# Substitutions in a nanobody directed at a SpoIIAA-like protein

The target is a SpoIIAA-like protein from Methylomagnum ishizawai.

Target sequence: MWRVTYHSDNGVVEAVFGGELTPDELRTAVEATLEAARRHANFLVLADCLELRGGHSLFDLYALVDFLEASGIPPNFKEALLMPGAGREWFEGVEFWETACLNRGLAVRIFSDRAAALAWLLE

Starting nanobody, numbered sequentially along the chain like the target: QVQLQESGGGLVQAGGSLRLSCAASGSLFSNVVYGWYRQAPGKQRELVAVILNGITSYADSVKGRFTISRDNAKNTVYLQMDSLRPEDTAVYYCNAELLYKGDGLYWGQGTQVTVSS

Predicted starting complex, target first:
């Protein structure tokens, strides 16, 4: 399952992911996140992945980052990924997503603490 | 730095086979993701196949027909393309993405594959 919420108090678009998500569900969630960001003209994204369990492959993540890059993301885009603490093996794609985005000029960082994630987004 | 050089493209009849090669040179690190992409005229570039540490994944449109592999001794990544169809006609690009932060994404120049009916 996934959910997107815009927080008007701080201008953050929050995307929450839980369980196993198929490639189509991931694509749809990213599209909904970008739609919310465009609607509110605010590209500060908190991706809450604490309950994310998989359901997709490395190919699916590569295709998704290509889609994201082609979506016309503005230079002030920032995404904080909220993940369980370091050493969790079931998030093999987490290091890939951060690295792939950074290699494409997209400001993405991983956090294990929500307050730290929000602080980075709002600085 | 990494340099990538593709070869093996050409003209082939439908149902035929080609093997593309992507020779990597320069500084190589562990945990490199290699991919093959293609771009047909008037279309967006699309990911075809990817390999990391022996684990492979494919686009649905090529699954069962294409095979990505790596020869570590030759520093070369291959795309074996079997049962080719006219819709496989495209420029094929390889890339390498180093899984550590910073300037780690490299592209080849591309090789043309043309499948005639």
């Amino acid at each position: 399952m996934w959910r997107v919420t815009y927080h008007s108090d701080n201008g953050v678009v929050e995307a929450v992911f839980g369980g196993e998500l198929t490639p189509d569900e991931l694509r749809t969630a990213v599209e909904a996140t970008l739609e919310a960001a465009r609607r509110h003209a605010n590209f500060l994204v908190l991706a809450d992945c604490l309950e994310l369990r998989g359901g997709h492959s490395l190919f699916d993540l590569y295709a998704l980052v290509d889609f994201l890059e082609a979506s016309g993301i503005p230079p002030n885009f920032k995404e904080a990924l909220l993940m369980p603490g370091a050493g969790r093996e079931w998030f093999e794609g987490v290091e890939f997503w951060e690295t792939a985005c950074l290699n494409r000029g997209l400001a993405v960082r991983i956090f294990s603490d929500r307050a730290a994630a929000l602080a980075w987004l709002l600085e | 730095q990494v340099q990538l050089q593709e070869s093996g493209g050409g003209l082939v009849q439908a149902g035929g086979s080609l093997r593309l090669s992507c020779a990597a040179s320069g500084s190589l690190f562990s945990n490199v993701v290699y991919g093959w992409y293609r771009q047909a005229p008037g279309k967006q570039r699309e990911l075809v196949a990817v390999i990391l540490n022996g684990i492979t994944s494919y686009a649905d449109s090529v699954k069962g027909r294409f095979t990505i592999s790596r020869d570590n001794a030759k520093n070369t990544v291959y795309l074996q393309m079997d049962s080719l169809r006219p819709e496989d006609t495209a420029v094929y690009y390889c890339n390498a993405e180093l899984l550590y932060k910073g300037d780690g994404l490299y592209w080849g120049q591309g090789t043309q594959v043309t499948v005639s009916s």

All structures and binding changes described here are computational predictions, not measurements.

## Y100W

Y100, in the nanobody's CDR3, grazes target T99 and N103. With tryptophan in its place, predicted binding is about the same, and the parent sequence is kept. The larger ring only brushes T99, which suggests that it finds little extra surface to cover.

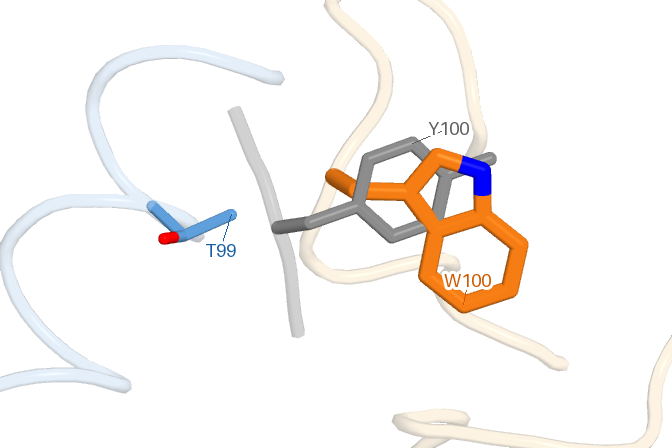
Y100W beside target T99, with the old side chain in gray, the new one in orange and the target in blue. Here and below, any dashes link polar atoms that lie close in one sampled model; the text goes by what most predictions agree on, which may be fewer bonds.

## V50L + E97R

In the binder, V50 of CDR2 packs against target L58, F59 and Y62. E97 of CDR3 hydrogen-bonds to target Y62 and N103, rests against Y62 and A100, and forms a salt bridge with R104. The variant is predicted to bind worse and is discarded. It has no reliable pose. Leucine may crowd the hydrophobic patch, or arginine may repel R104, but the effects cannot be separated.

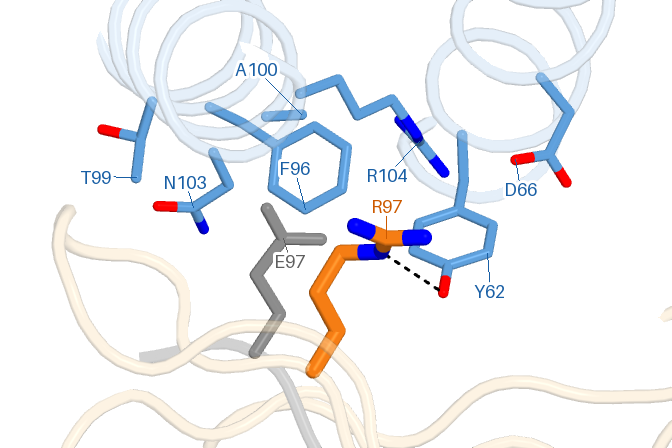
E97R among target residues including Y62, N103 and R104.

## G104K

The backbone of CDR3 residue G104 hydrogen-bonds to target N103. The lysine variant scores level with the parent sequence and is not adopted. Lysine makes no persistent contact, so the glycine's bond seems dispensable in this pose.

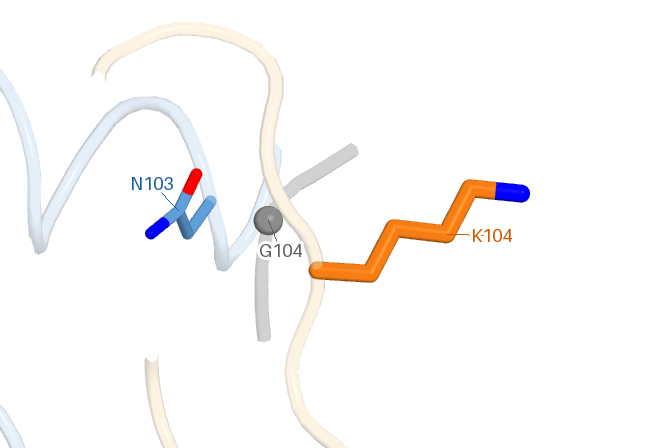
G104K near target N103.

## K101V

Binder K101, also in CDR3, lies against target L102. Valine is expected neither to help nor to hurt, and lysine stays. The shorter side chain just reaches target N103, while binder Y100 now packs on target E95, perhaps offsetting the lost contact.

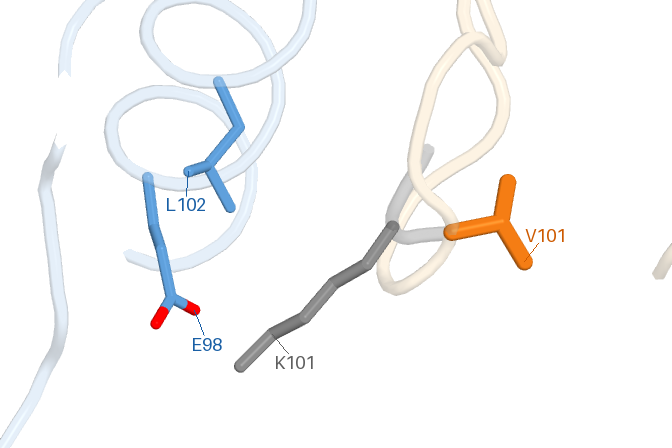
K101V with target E98 and L102.

## A59S

A59 in CDR2 rests on the ring of target F59. Serine leaves predicted binding essentially unchanged and is not retained. It still packs on F59, probably because it is close to alanine in size.

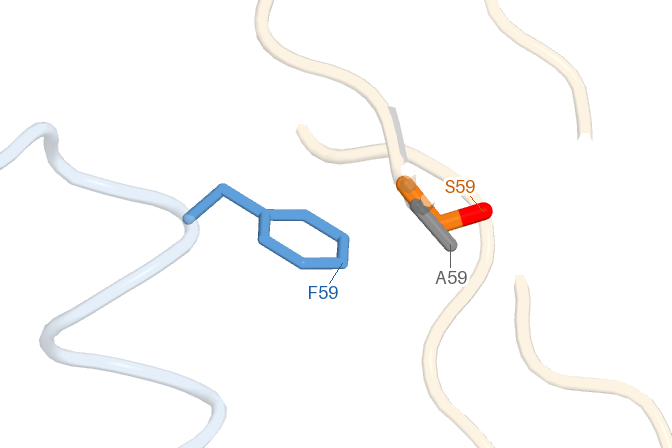
A59S against target F59.

## S57H + Y100T

Binder S57 of CDR2 also packs on target F59, while binder Y100 lightly touches target T99 and N103. The pair makes no clear difference to predicted binding, so the parent sequence stands. Histidine keeps the F59 contact and threonine makes no steady one. The aromatic ring at position 100 appears to contribute little at this stage.

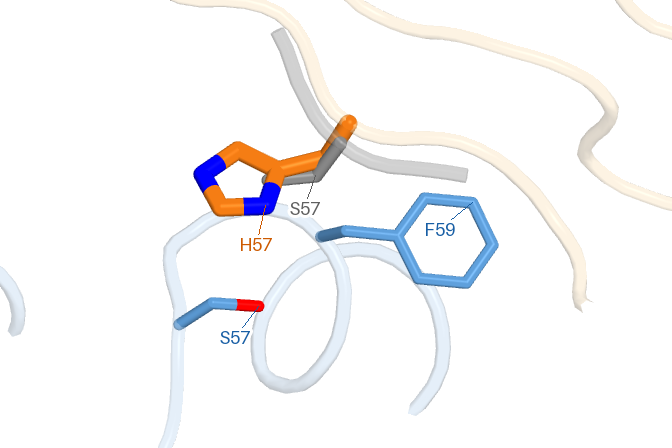
S57H with target S57 and F59.

## Y58A + E97G

Y58 in CDR2 only skims target F59, whereas binder E97 engages target Y62, A100, N103 and R104. This variant is predicted to bind far better and becomes the parent sequence.

The pose shifts. A58 still skims F59, and G97 is barely in contact with N103. Binder V33, L47 and I55 gain packing on target A100, A63 and L58, respectively, while binder K101 leaves target L102. Removing the glutamate may let the surfaces settle together without burying a charge, although neither substitution is tested alone. An interface can evidently give up a salt bridge and still be predicted to improve.

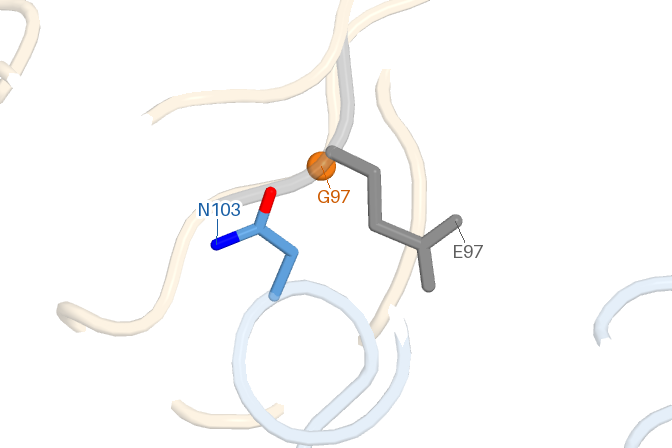
E97G near target N103, with the old binder laid onto the new pose.

## G35E + A58L

G35 in CDR1 has only slight contact with target Y62, as binder A58 does with target F59. Together, these substitutions are predicted to impair binding severely, and both are dropped. No dependable pose emerges. A glutamate may lack room beside Y62 and could be repelled by the acidic target D66, though a contribution from leucine cannot be excluded.

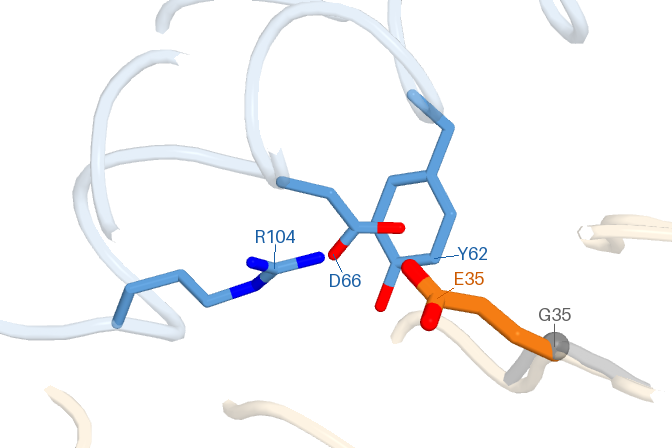
G35E with target Y62, D66 and R104, with the variant laid onto the earlier design's pose.

## G102R

G102 in CDR3 barely reaches G105, in a loop of the target. The arginine variant scores far above the parent sequence and replaces it.

R102 packs on G105 and hydrogen-bonds to its backbone. Binder L98 gains a backbone hydrogen bond to target N103, binder L99 moves from target L102 to T99, and binder V50 gains packing on target F59. Contacts from binder V33 to target A100 and from binder S57 to target L58 are lost. Arginine's reach and hydrogen-bond donors suit an exposed backbone, and they probably anchor CDR3 in a more favorable arrangement.

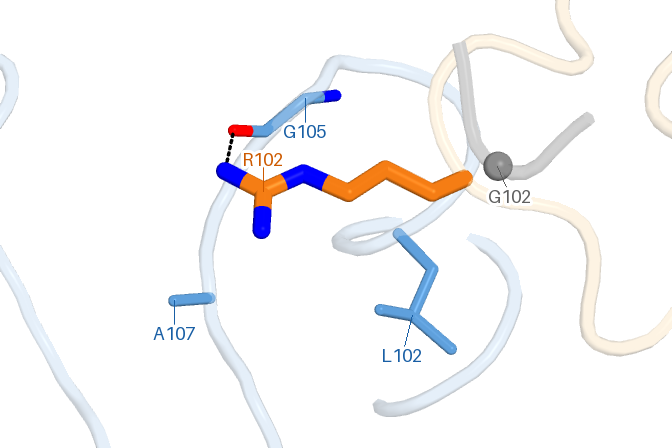
G102R with target L102, G105 and A107, with the old binder laid onto the new pose.

## L52I + A58K

L52 in CDR2 packs against target L58 and F96, and binder A58 grazes target F59. Predicted binding holds about steady, and neither substitution is kept. Isoleucine retains F96 but loses L58, which binder S57 now contacts, possibly in compensation. Lysine remains at the fringe of F59.

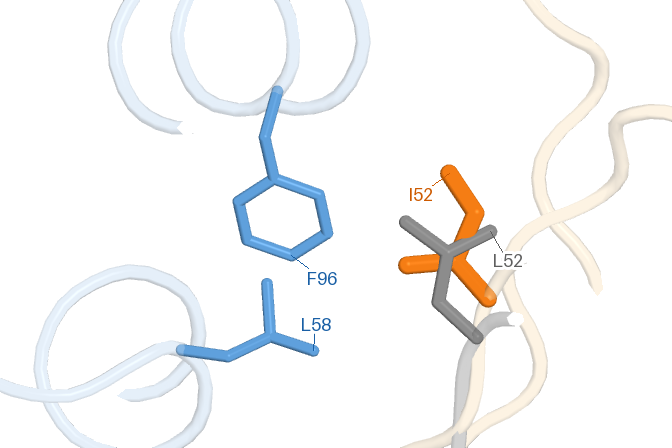
L52I with target L58 and F96.

## S57D

Binder S57 now hydrogen-bonds to the target's own S57 and packs on target F59. Aspartate has no appreciable predicted effect, so serine remains. Both interactions survive, suggesting that this spot accepts a negative charge without rewarding it.

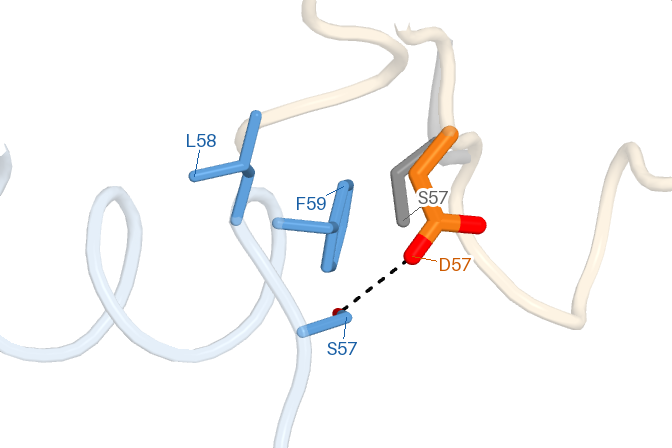
S57D with target S57, L58 and F59.

## L52I + Y100W

Binder L52 contacts target L58 and F96, and the backbone of binder Y100 now hydrogen-bonds to target T99. The combination is expected to hurt binding badly and is rejected.

W100 has no stable contact, I52 keeps only F96, and binder V50 loses target L58. Each substitution appeared earlier in a neutral variant, but Y100W did so before the pose shifted and CDR3 gained R102. The loop may now be less accommodating, or the thinner packing on L58 may be responsible.

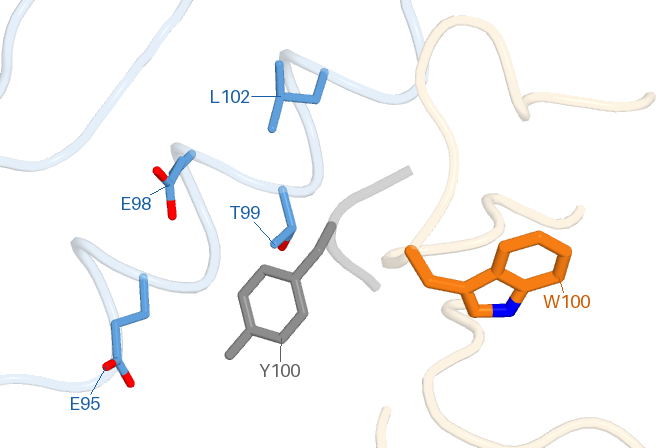
Y100W with target E95, E98, T99 and L102.

## A58Y + R102D

Binder A58 lies at the edge of target F59, while binder R102 holds the backbone of target G105. This variant scores below the parent sequence, which is retained.

The restored tyrosine barely meets F59, and aspartate makes no lasting contact. The backbone bonds from binder Y100 to target T99 and from binder K101 to target N103 disappear, as does packing of binder V50 on F59. Aspartate is short and cannot donate arginine's hydrogen bond, so loss of the anchor is a plausible cause, though the tyrosine may share in it.

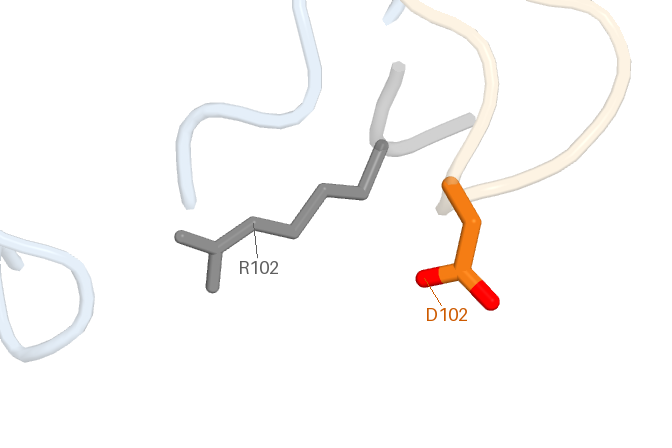
R102D, with the old binder laid onto the new pose and no target residue close enough to be drawn.

## S57T

Binder S57 bonds to target S57 and lies against target F59. Threonine is predicted to bind about as well and is not carried forward. It packs on F59 and hydrogen-bonds to that residue's backbone instead, apparently an even trade.

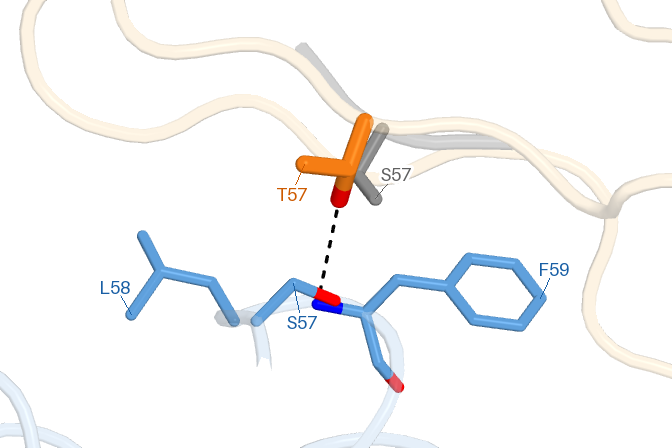
S57T with target S57, L58 and F59.

## L52I + I55T

In CDR2, L52 packs on target L58 and F96, and I55 lightly touches L58. The variant is predicted to bind much worse, leaving the parent sequence in place.

Both new residues keep those contacts, but binder V50 loses L58. CDR3 also rearranges: binder L99 leaves target T99, and backbone bonding to target N103 passes from binder K101 to D103 and G104. A less hydrophobic covering for L58 may matter, although the contacts do not clearly explain so large a decline.

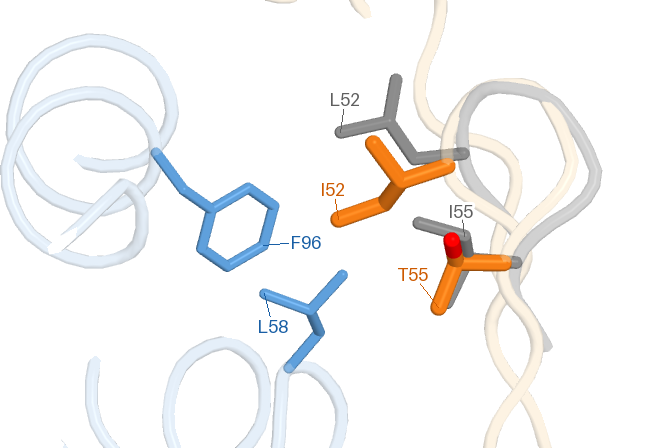
L52I + I55T with target L58 and F96.

## A58Q + N95Y

Binder A58 brushes target F59, and N95, at the base of CDR3, hydrogen-bonds to target Y62. The variant scores far below the parent sequence and is set aside. Its pose cannot be placed with confidence. Since position 58 has accepted a long lysine, the likelier cause is a bulky tyrosine displacing the small polar partner of Y62, but this is not tested separately.

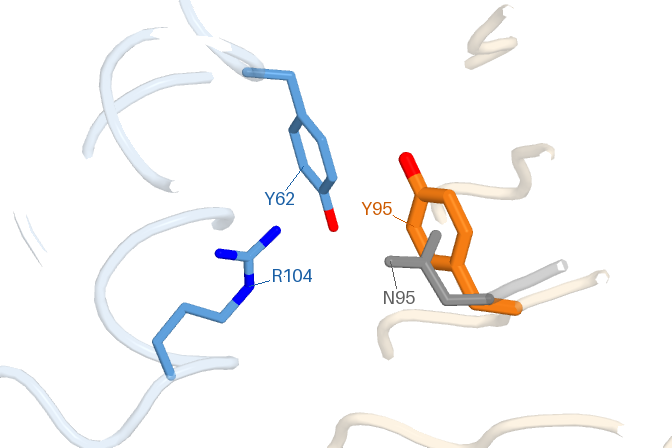
N95Y with target Y62 and R104.

## L52I + L105I

Binder L52 sits against target L58 and F96. L105 in CDR3 packs on target N103 and R104 and forms a backbone-to-backbone hydrogen bond with N103. A large loss of binding is predicted, and both leucines stay.

I52 retains only F96 and I105 only R104, while binder G104 also loses its backbone bond to N103. Branching close to the main chain may disturb this stretch of CDR3. However, binder V50 again loses target L58, as in every poorly scoring L52I variant but not the neutral one, so CDR2 may be involved too.

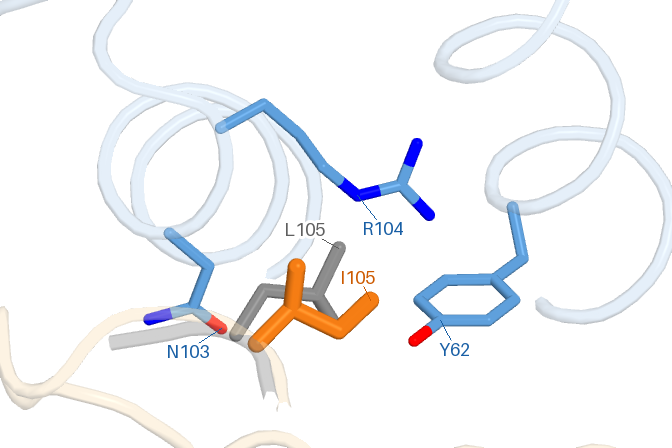
L105I with target Y62, N103 and R104.

## V33I

V33 in CDR1 packs against target Y62 and F96. Isoleucine is predicted to improve binding and is adopted. It keeps both aromatic contacts and extends to target T99. The added carbon probably fills spare space between the target's helices while preserving valine's branched, hydrophobic character.

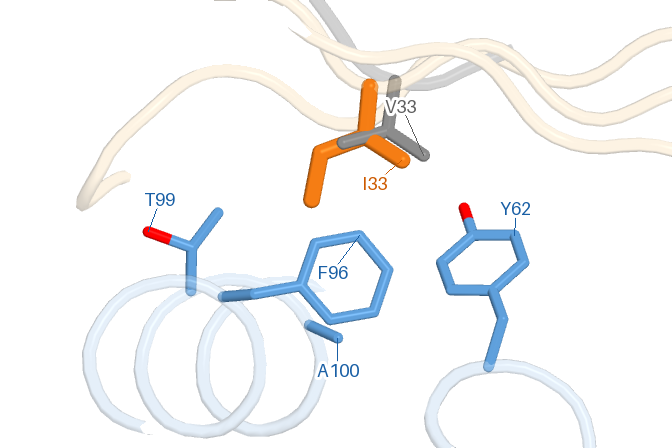
V33I with target Y62, F96, T99 and A100.

## The resulting design

The best design carries V33I + Y58A + E97G + G102R. It is predicted to bind far better than the starting nanobody, with a confidently modelled interface.

Its sequence: QVQLQESGGGLVQAGGSLRLSCAASGSLFSNVIYGWYRQAPGKQRELVAVILNGITSAADSVKGRFTISRDNAKNTVYLQMDSLRPEDTAVYYCNAGLLYKRDGLYWGQGTQVTVSS

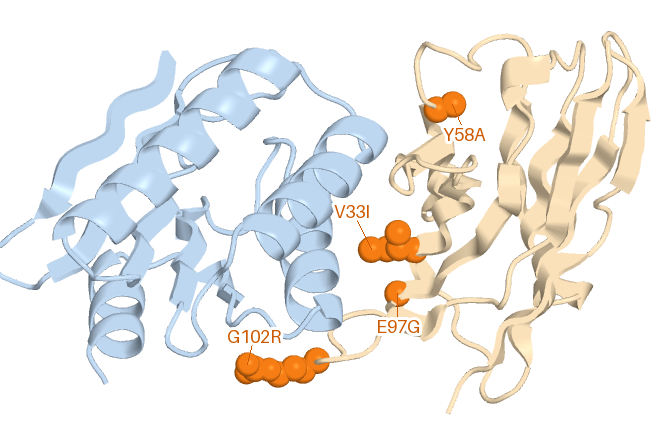
The whole final complex, with the target in pale blue, the binder in pale orange and the side chains that differ from the start as orange spheres.

## What this target asks of a binder

The predictions favor close hydrophobic packing over target L58, F59, Y62, A63 and F96. Binder I33, L47, V50, L52 and I55 supply it, with isoleucine preferred to valine at 33. Framework Y37 hydrogen-bonds to target D66, and binder N95 to target Y62. Near Y62, the favored design keeps glycine at binder positions 35 and 97 and asparagine at 95. Bulk or charge there is best avoided, although that evidence comes entirely from paired substitutions.

Along target T99 to G105, the predictions favor a CDR3 that hydrogen-bonds largely through its backbone, especially to N103. Binder L99 and L105 add packing, and position 102 benefits from arginine, a long donor able to reach the backbone of G105. Variants that remove this arginine or loosen the loop's bonds are expected to bind worse.

Binder position 57 tolerates several polar residues, and serine can replace alanine at 59, without predicted gain. Replacing L52 with isoleucine is a risk, since most variants containing it are predicted to bind far worse. Tolerance seen at binder positions 100, 101 and 104 before the pose shifted should not be assumed to hold afterward.